Client: The target is the mycofactocin biosynthesis chaperone MftB from Actinomycetota: MEDRGLPEVVRLKDARGERPENAAGIGAFWYEPEVWTLPISPAARVLYAGLCSFLAQGEVNRKDLRGTLKDHPDAAIADALGELVGKGLLRPVPDAAGASYEVRSARETER
The starting nanobody is: EVQLVESGGGVVQPGGSLRLSCAASGFTFENHYMYWYRQAAGIERELIASISTTGTIYYVDSVKGRFTISRDNSENTMYLQMNSLRAEDTGLYYCASLNLGSSRSEPPGTMYWGQGTLVTVSS

Backbone model:
Amino acid sequence: MEDRGLPEVVRLKDARGERPENAAGIGAFWYEPEVWTLPISPAARVLYAGLCSFLAQGEVNRKDLRGTLKDHPDAAIADALGELVGKGLLRPVPDAAGASYEVRSARETER
Amino acid sequence: EVQLVESGGGVVQPGGSLRLSCAASGFTFENHYMYWYRQAAGIERELIASISTTGTIYYVDSVKGRFTISRDNSENTMYLQMNSLRAEDTGLYYCASLNLGSSRSEPPGTMYWGQGTLVTVSS
């Protein structure tokens, strides 16, 4: 039986480009409204927006990952991570140790 | 030890077809998202297709309708059928899998990569 667990830390690099005029958010936190129309699961959508809130810190720990998807088991959050990679919204950094991703623009991801 | 080995690359004329395979070992294949990436000269490796543990499929628009991803969990193998090939499809094709706790010796969130198979579409 394979365990499906969360990384202890996910390192994040902002690869979304310039903040658009129609961006949603508060202060330094922002996300593209296009996130709401992407053909991804509700969990993946919430996770993506949550990861955008941690881009200024450059990382998010396991506790805060769980906080982005309150009341979801770790396996569901892990599935959402895999989905975001599979839809091109997270790009794994080649040769990086551990969980390291570029956060890509929702507008640049083709549907 | 985790291994992903791509095969099936080659030289083909525009409009032709190739079928790529990715043989996986060292992890429970059916429990992992599987991905195909492509790297053309001078650009970063980019996702082109993915297939979930339950068979949900995604394609980027540039290959949609021409490429078909599939998996055979009994053979620990993922495939990419590439039809109507174009010059812009030329590149090194990588198989990938996301480790989300499948190996105790590697941290979750690490991407496993194959070494790539070269596809050349001659103009």

Consultant: Every structure and every change in binding discussed here is predicted, and none is measured.

Client: With each chain numbered sequentially, the first mutant is M111F, in the binder's CDR3. The methionine rests against target P92. What does phenylalanine do?

Consultant: It is predicted to be neutral, so M111 stays. The ring touches target V85 as well as P92, and binder W113 also reaches P92, but binder P107 leaves target G98. The gains and the loss may simply cancel.

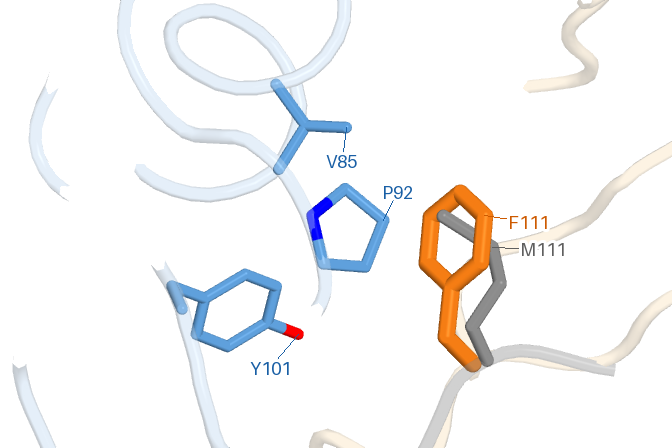
M111F beside target V85, P92 and Y101, with the old side chain gray, the new one orange and target residues blue. The close-ups each come from a single predicted structure, whose polar contacts are dashed; only those that persist from model to model count as bonds in the text.

Client: What about S102N? This CDR3 serine has no consistent contact with the target.

Consultant: Predicted affinity hardly moves, and the serine is kept. Asparagine lies against target D3, binder P108 meets target P7, and binder W113 meets target P92, while binder P107 again loses G98. Light contacts with these target loops apparently add little overall.

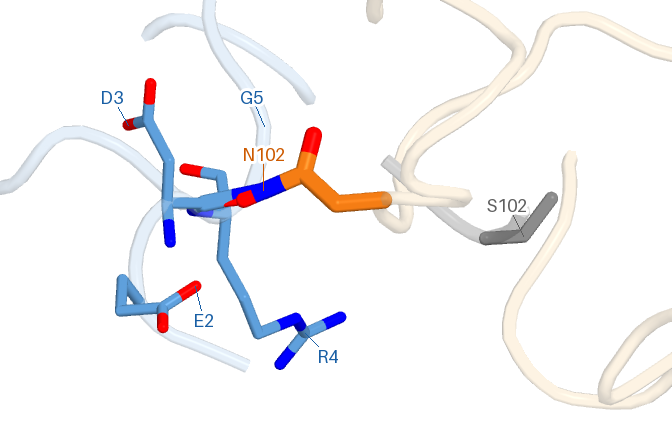
S102N with target E2, D3, R4 and G5.

Client: T28Y puts an aromatic ring in CDR1, where threonine has no lasting partner on the target.

Consultant: The mutant ties with the start in silico and is set aside. Tyrosine reaches target E2, and the backbone of binder N31 hydrogen-bonds to target R4. Chain ends are often mobile, so touching this one may be worth little.

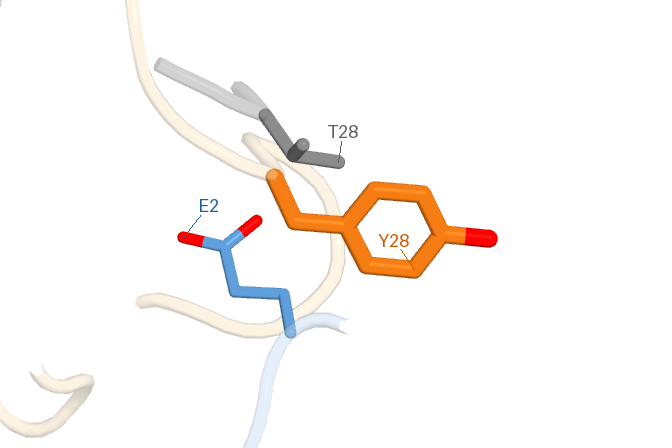
T28Y with target E2.

Client: Y35W is also in CDR1. The tyrosine hydrogen-bonds to the backbone of target G82 and sits against V85 and G86.

Consultant: That is predicted to be strongly deleterious, so Y35 stays. No reliable bound arrangement emerges. The target's two glycines leave a flat patch on its helix where the backbone is accessible. Tryptophan is probably too bulky for that close fit, and it lacks the hydroxyl that makes the bond.

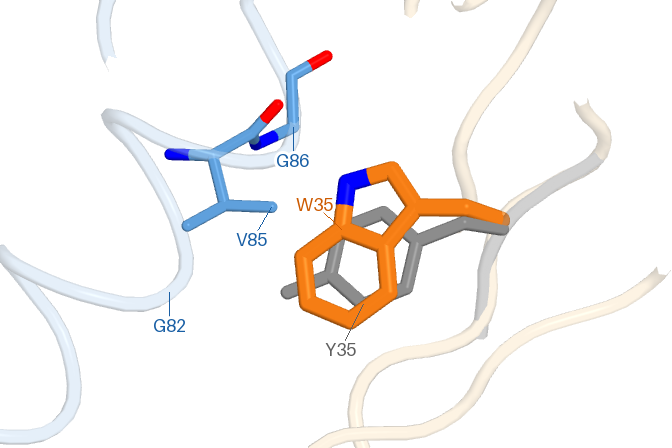
Y35W laid onto the earlier design's pose, with target G82, V85 and G86.

Client: Back at the binder's uncontacted threonine, how does T28R fare?

Consultant: It is expected neither to help nor to hurt, and is not kept. Arginine finds no stable partner either, which suggests that positive charge here is too remote from the target's acidic residues to matter.

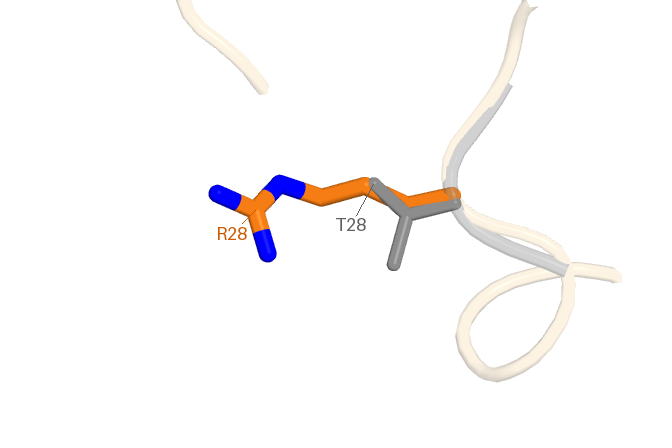
T28R with the old binder laid onto the new pose and no target residue near enough to draw.

Client: Y58Q replaces a CDR2 tyrosine that leans on target K87.

Consultant: The prediction is neutral, so the start remains the best design so far. Glutamine hydrogen-bonds to K87, and binder P108 picks up target G5 and P7. However, binder S50 loses its bond and packing with target G86, and binder P107 loses G98. The ring appears dispensable, with one set of contacts traded for another.

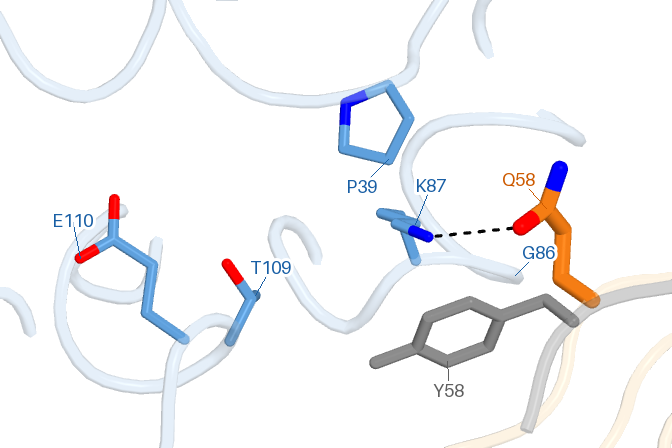
Y58Q with target P39, G86, K87, T109 and E110.

Client: And G101K, where the CDR3 glycine only grazes target G5?

Consultant: Predicted affinity is about the same, so it is not adopted. Lysine lies against target E2 and forms a salt bridge with it. An exposed charge pair competes with water and restrains flexible side chains, which could offset the attraction.

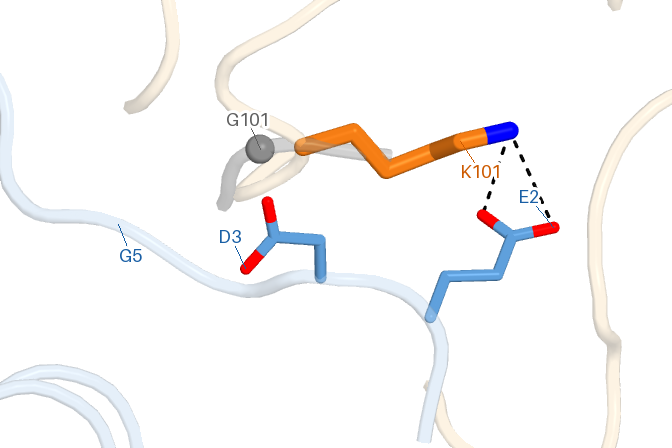
G101K with target E2, D3 and G5.

Client: F27R swaps a CDR1 phenylalanine that makes no regular contact with the target.

Consultant: This performs much like the start in silico, and F27 stays. Arginine does not engage the target either. Elsewhere, binder P108 gains target G5 and binder W113 gains target P92, while binder P107 loses G98. Position 27 seems to lie outside the binding surface.

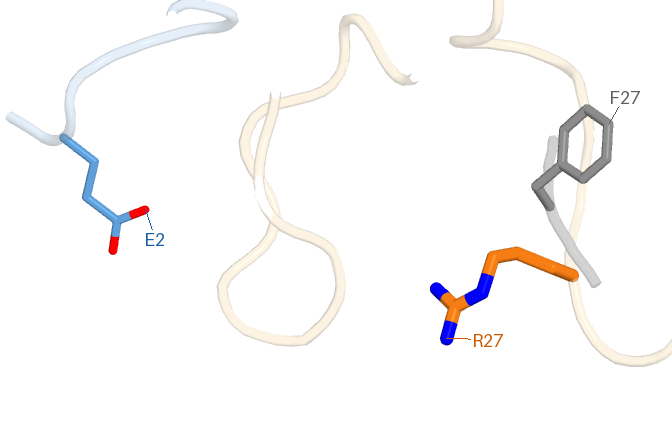
F27R with target E2.

Client: L100V shortens a CDR3 side chain that sits against target A78. What happens?

Consultant: Predicted affinity rises, making this the best design so far. Valine keeps A78 and adds target D79. Binder Y33 now lies against D79 too, hydrogen-bonding to both its side chain and its backbone, although binder P107 loses target G98. The shorter hydrophobic residue may let the binder settle more snugly on the helix.

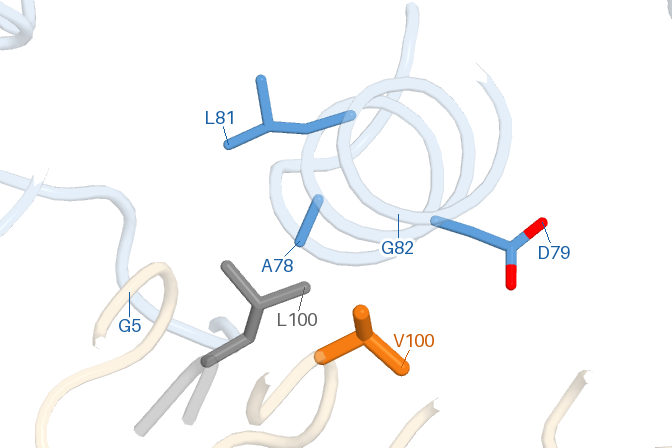
L100V with target G5, A78, D79, L81 and G82.

Client: With V100 in place, Y33V removes that CDR1 tyrosine, which bonds to target D79 and covers D79, G82 and E83.

Consultant: The substitution is expected to hurt badly and is dropped. The mutant has no convincing docked position. Valine has neither the reach of the ring nor its hydroxyl, so it probably leaves a gap over the helix.

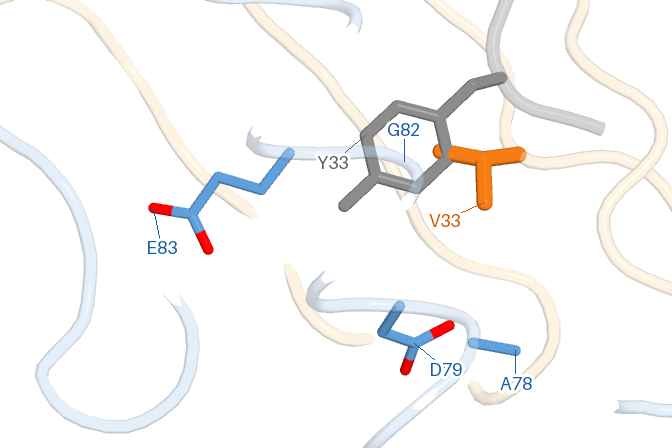
Y33V with target A78, D79, G82 and E83.

Client: What of G109D in CDR3? The glycine's backbone hydrogen-bonds to target Y101.

Consultant: It underperforms the L100V design in silico, so glycine stays. Aspartate contacts target A99, S100 and Y101, bonding to Y101 and the S100 backbone. The binder also shifts: its S52 and T53 bond to target D79, but its Y33 loses the bonds to D79 and its Y35 leaves target V85. Making room for a side chain seems to unsettle both tyrosines, at a cost the new bonds do not repay.

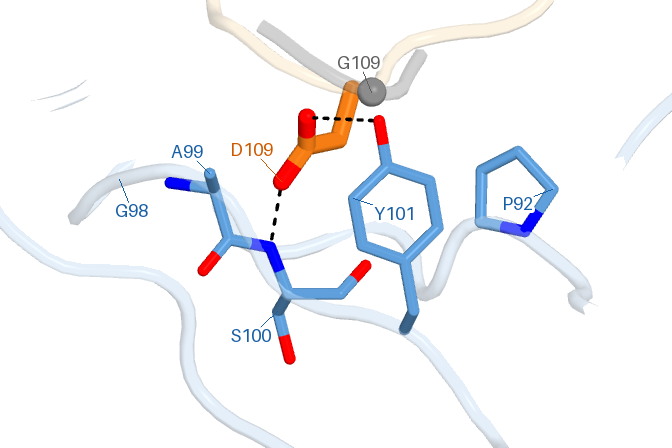
G109D with the old binder laid onto the new pose, near target P92, G98, A99, S100 and Y101.

Client: Y35L puts a smaller residue in place of the tyrosine that bonds to target G82 and touches V85 and G86.

Consultant: Predicted affinity falls steeply, and Y35 is retained. There is no trustworthy model of this complex. Leucine is hydrophobic but offers no flat ring or hydrogen bond. Since tryptophan also fares poorly, the site probably needs tyrosine's particular shape, its hydroxyl, or both.

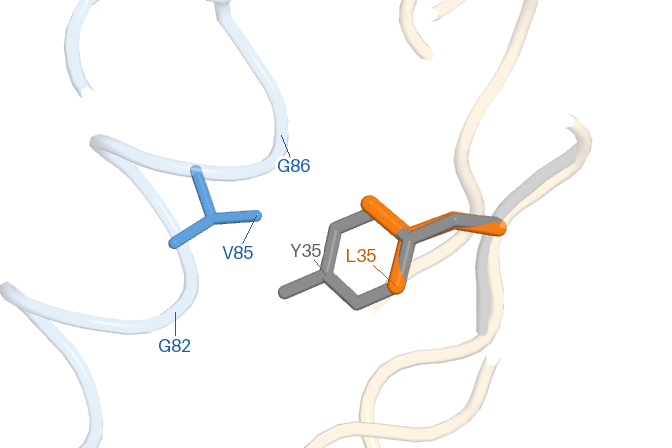
Y35L laid onto the earlier design's pose, with target G82, V85 and G86.

Client: How about Y58N? In the best design so far, this CDR2 tyrosine touches target G86 and K87.

Consultant: It is predicted to be beneficial, so L100V+Y58N goes forward. Asparagine stays against K87 and hydrogen-bonds to the G86 backbone, while binder W113 gains target P94. Backbone carbonyls near the end of a helix are often free to accept a bond. Asparagine may place its amide there better than the longer glutamine, though Y58Q lacks V100, so the comparison is imperfect.

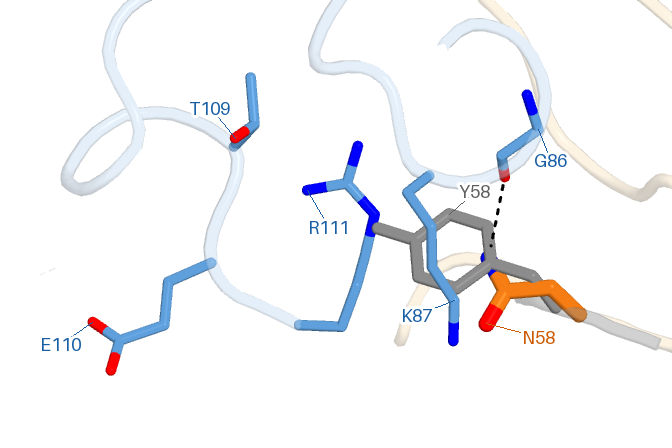
Y58N with target G86, K87, T109, E110 and R111.

Client: S102G removes a CDR3 side chain that now just brushes target G5 and A75.

Consultant: No real change in affinity is expected, and serine stays. Glycine skims target R4 and G5. Binder E44 gains a salt bridge to target R104 and binder P108 meets target P7, while binder W113 loses P94. Together with S102N, this suggests that the side chain here matters little.

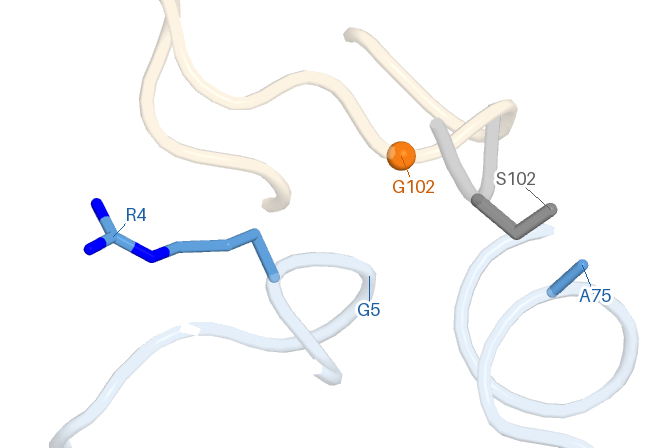
S102G with target R4, G5 and A75.

Client: Y33E puts a charge where the CDR1 tyrosine bonds to target D79 and lies across G82 and E83.

Consultant: It underperforms by a wide margin in silico and is discarded. No dependable binding mode appears. Glutamate would face the acidic D79 and E83, so repulsion is plausible. Yet uncharged valine is also very damaging in the predictions, so losing the tyrosine may be explanation enough.

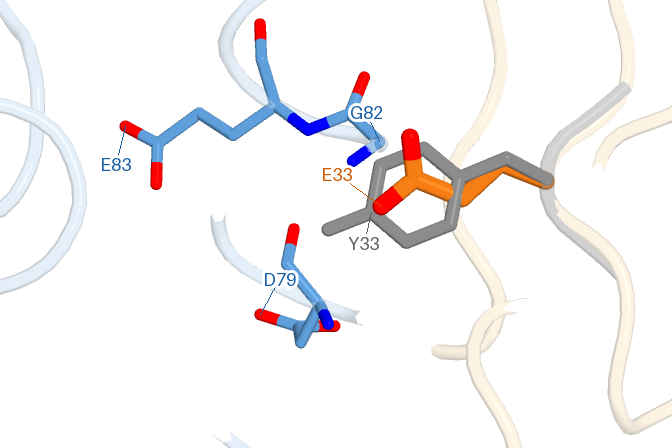
Y33E laid onto the earlier design's pose, with target D79, G82 and E83.

Client: G101W puts a large ring on the CDR3 glycine that makes only glancing contact with target G5.

Consultant: This outperforms the best design so far in silico and is kept. Tryptophan contacts R4, G5 and L6 in the target's N-terminal loop, and D74, A75 and A78 on its helix. The binder shifts, so that its E30 backbone and N31 bond to target R4 and its Y35 presses on target G82. Binder Y33 gives up its bonds to target D79 and its contact with E83. The indole probably fills a space between loop and helix, whereas lysine at this position reaches out to E2.

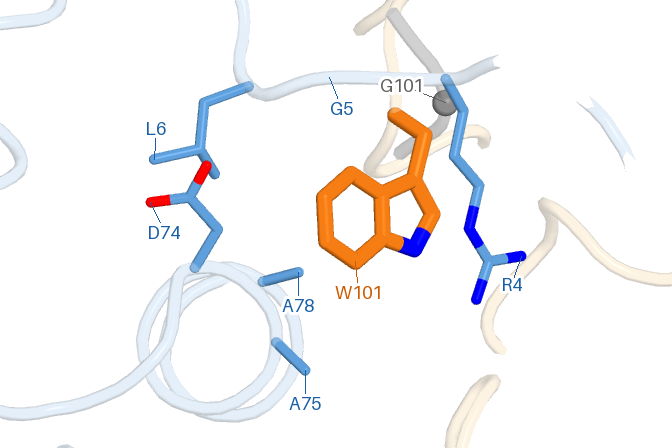
G101W with the old binder laid onto the new pose, among target R4, G5, L6, D74, A75 and A78.

Client: Which design is best overall?

Consultant: It is L100V+Y58N+G101W, which far outperforms the start in silico and has a confidently predicted interface. Its sequence is: EVQLVESGGGVVQPGGSLRLSCAASGFTFENHYMYWYRQAAGIERELIASISTTGTINYVDSVKGRFTISRDNSENTMYLQMNSLRAEDTGLYYCASLNVWSSRSEPPGTMYWGQGTLVTVSS

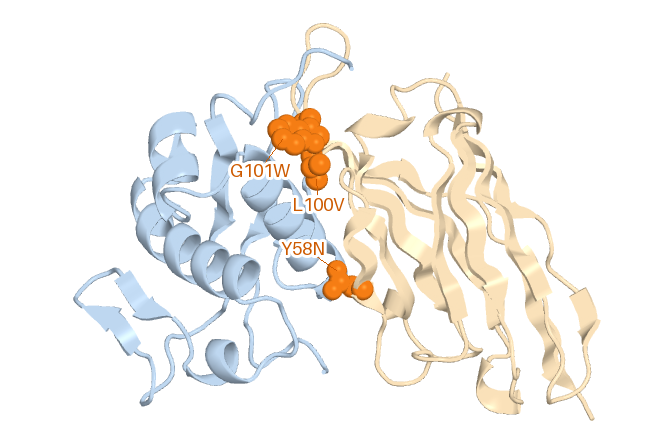
The whole final complex, with the target pale blue, the binder pale orange and the side chains of L100V+Y58N+G101W as orange spheres.

Client: So what does this target want from a binder?

Consultant: The predictions favor a close fit along the target helix from D74 to K87. Binder Y33 and Y35 appear to anchor it, with Y33 over target D79 and G82, and Y35 over G82 and G86, bonding to the G82 backbone. In CDR3, they favor a compact valine at 100 against target A78, and a broad aromatic at 101 bridging the helix and the N-terminal loop. A short amide is favored at binder 58, although N58 is not among the final model's contacts, so its role after the shift is uncertain.

Around that core, binder S52, T54 and T56 hydrogen-bond to target D79, and binder L98 and M111 cover the hydrophobic V85 and P92 of the target. Of these binder positions, only 111 is varied, and it tolerates phenylalanine.

The predictions argue against replacing either anchoring tyrosine or putting aspartate in place of binder G109. They show little return from the substitutions at binder 27, 28 and 102, or from reaching for target E2 and D3.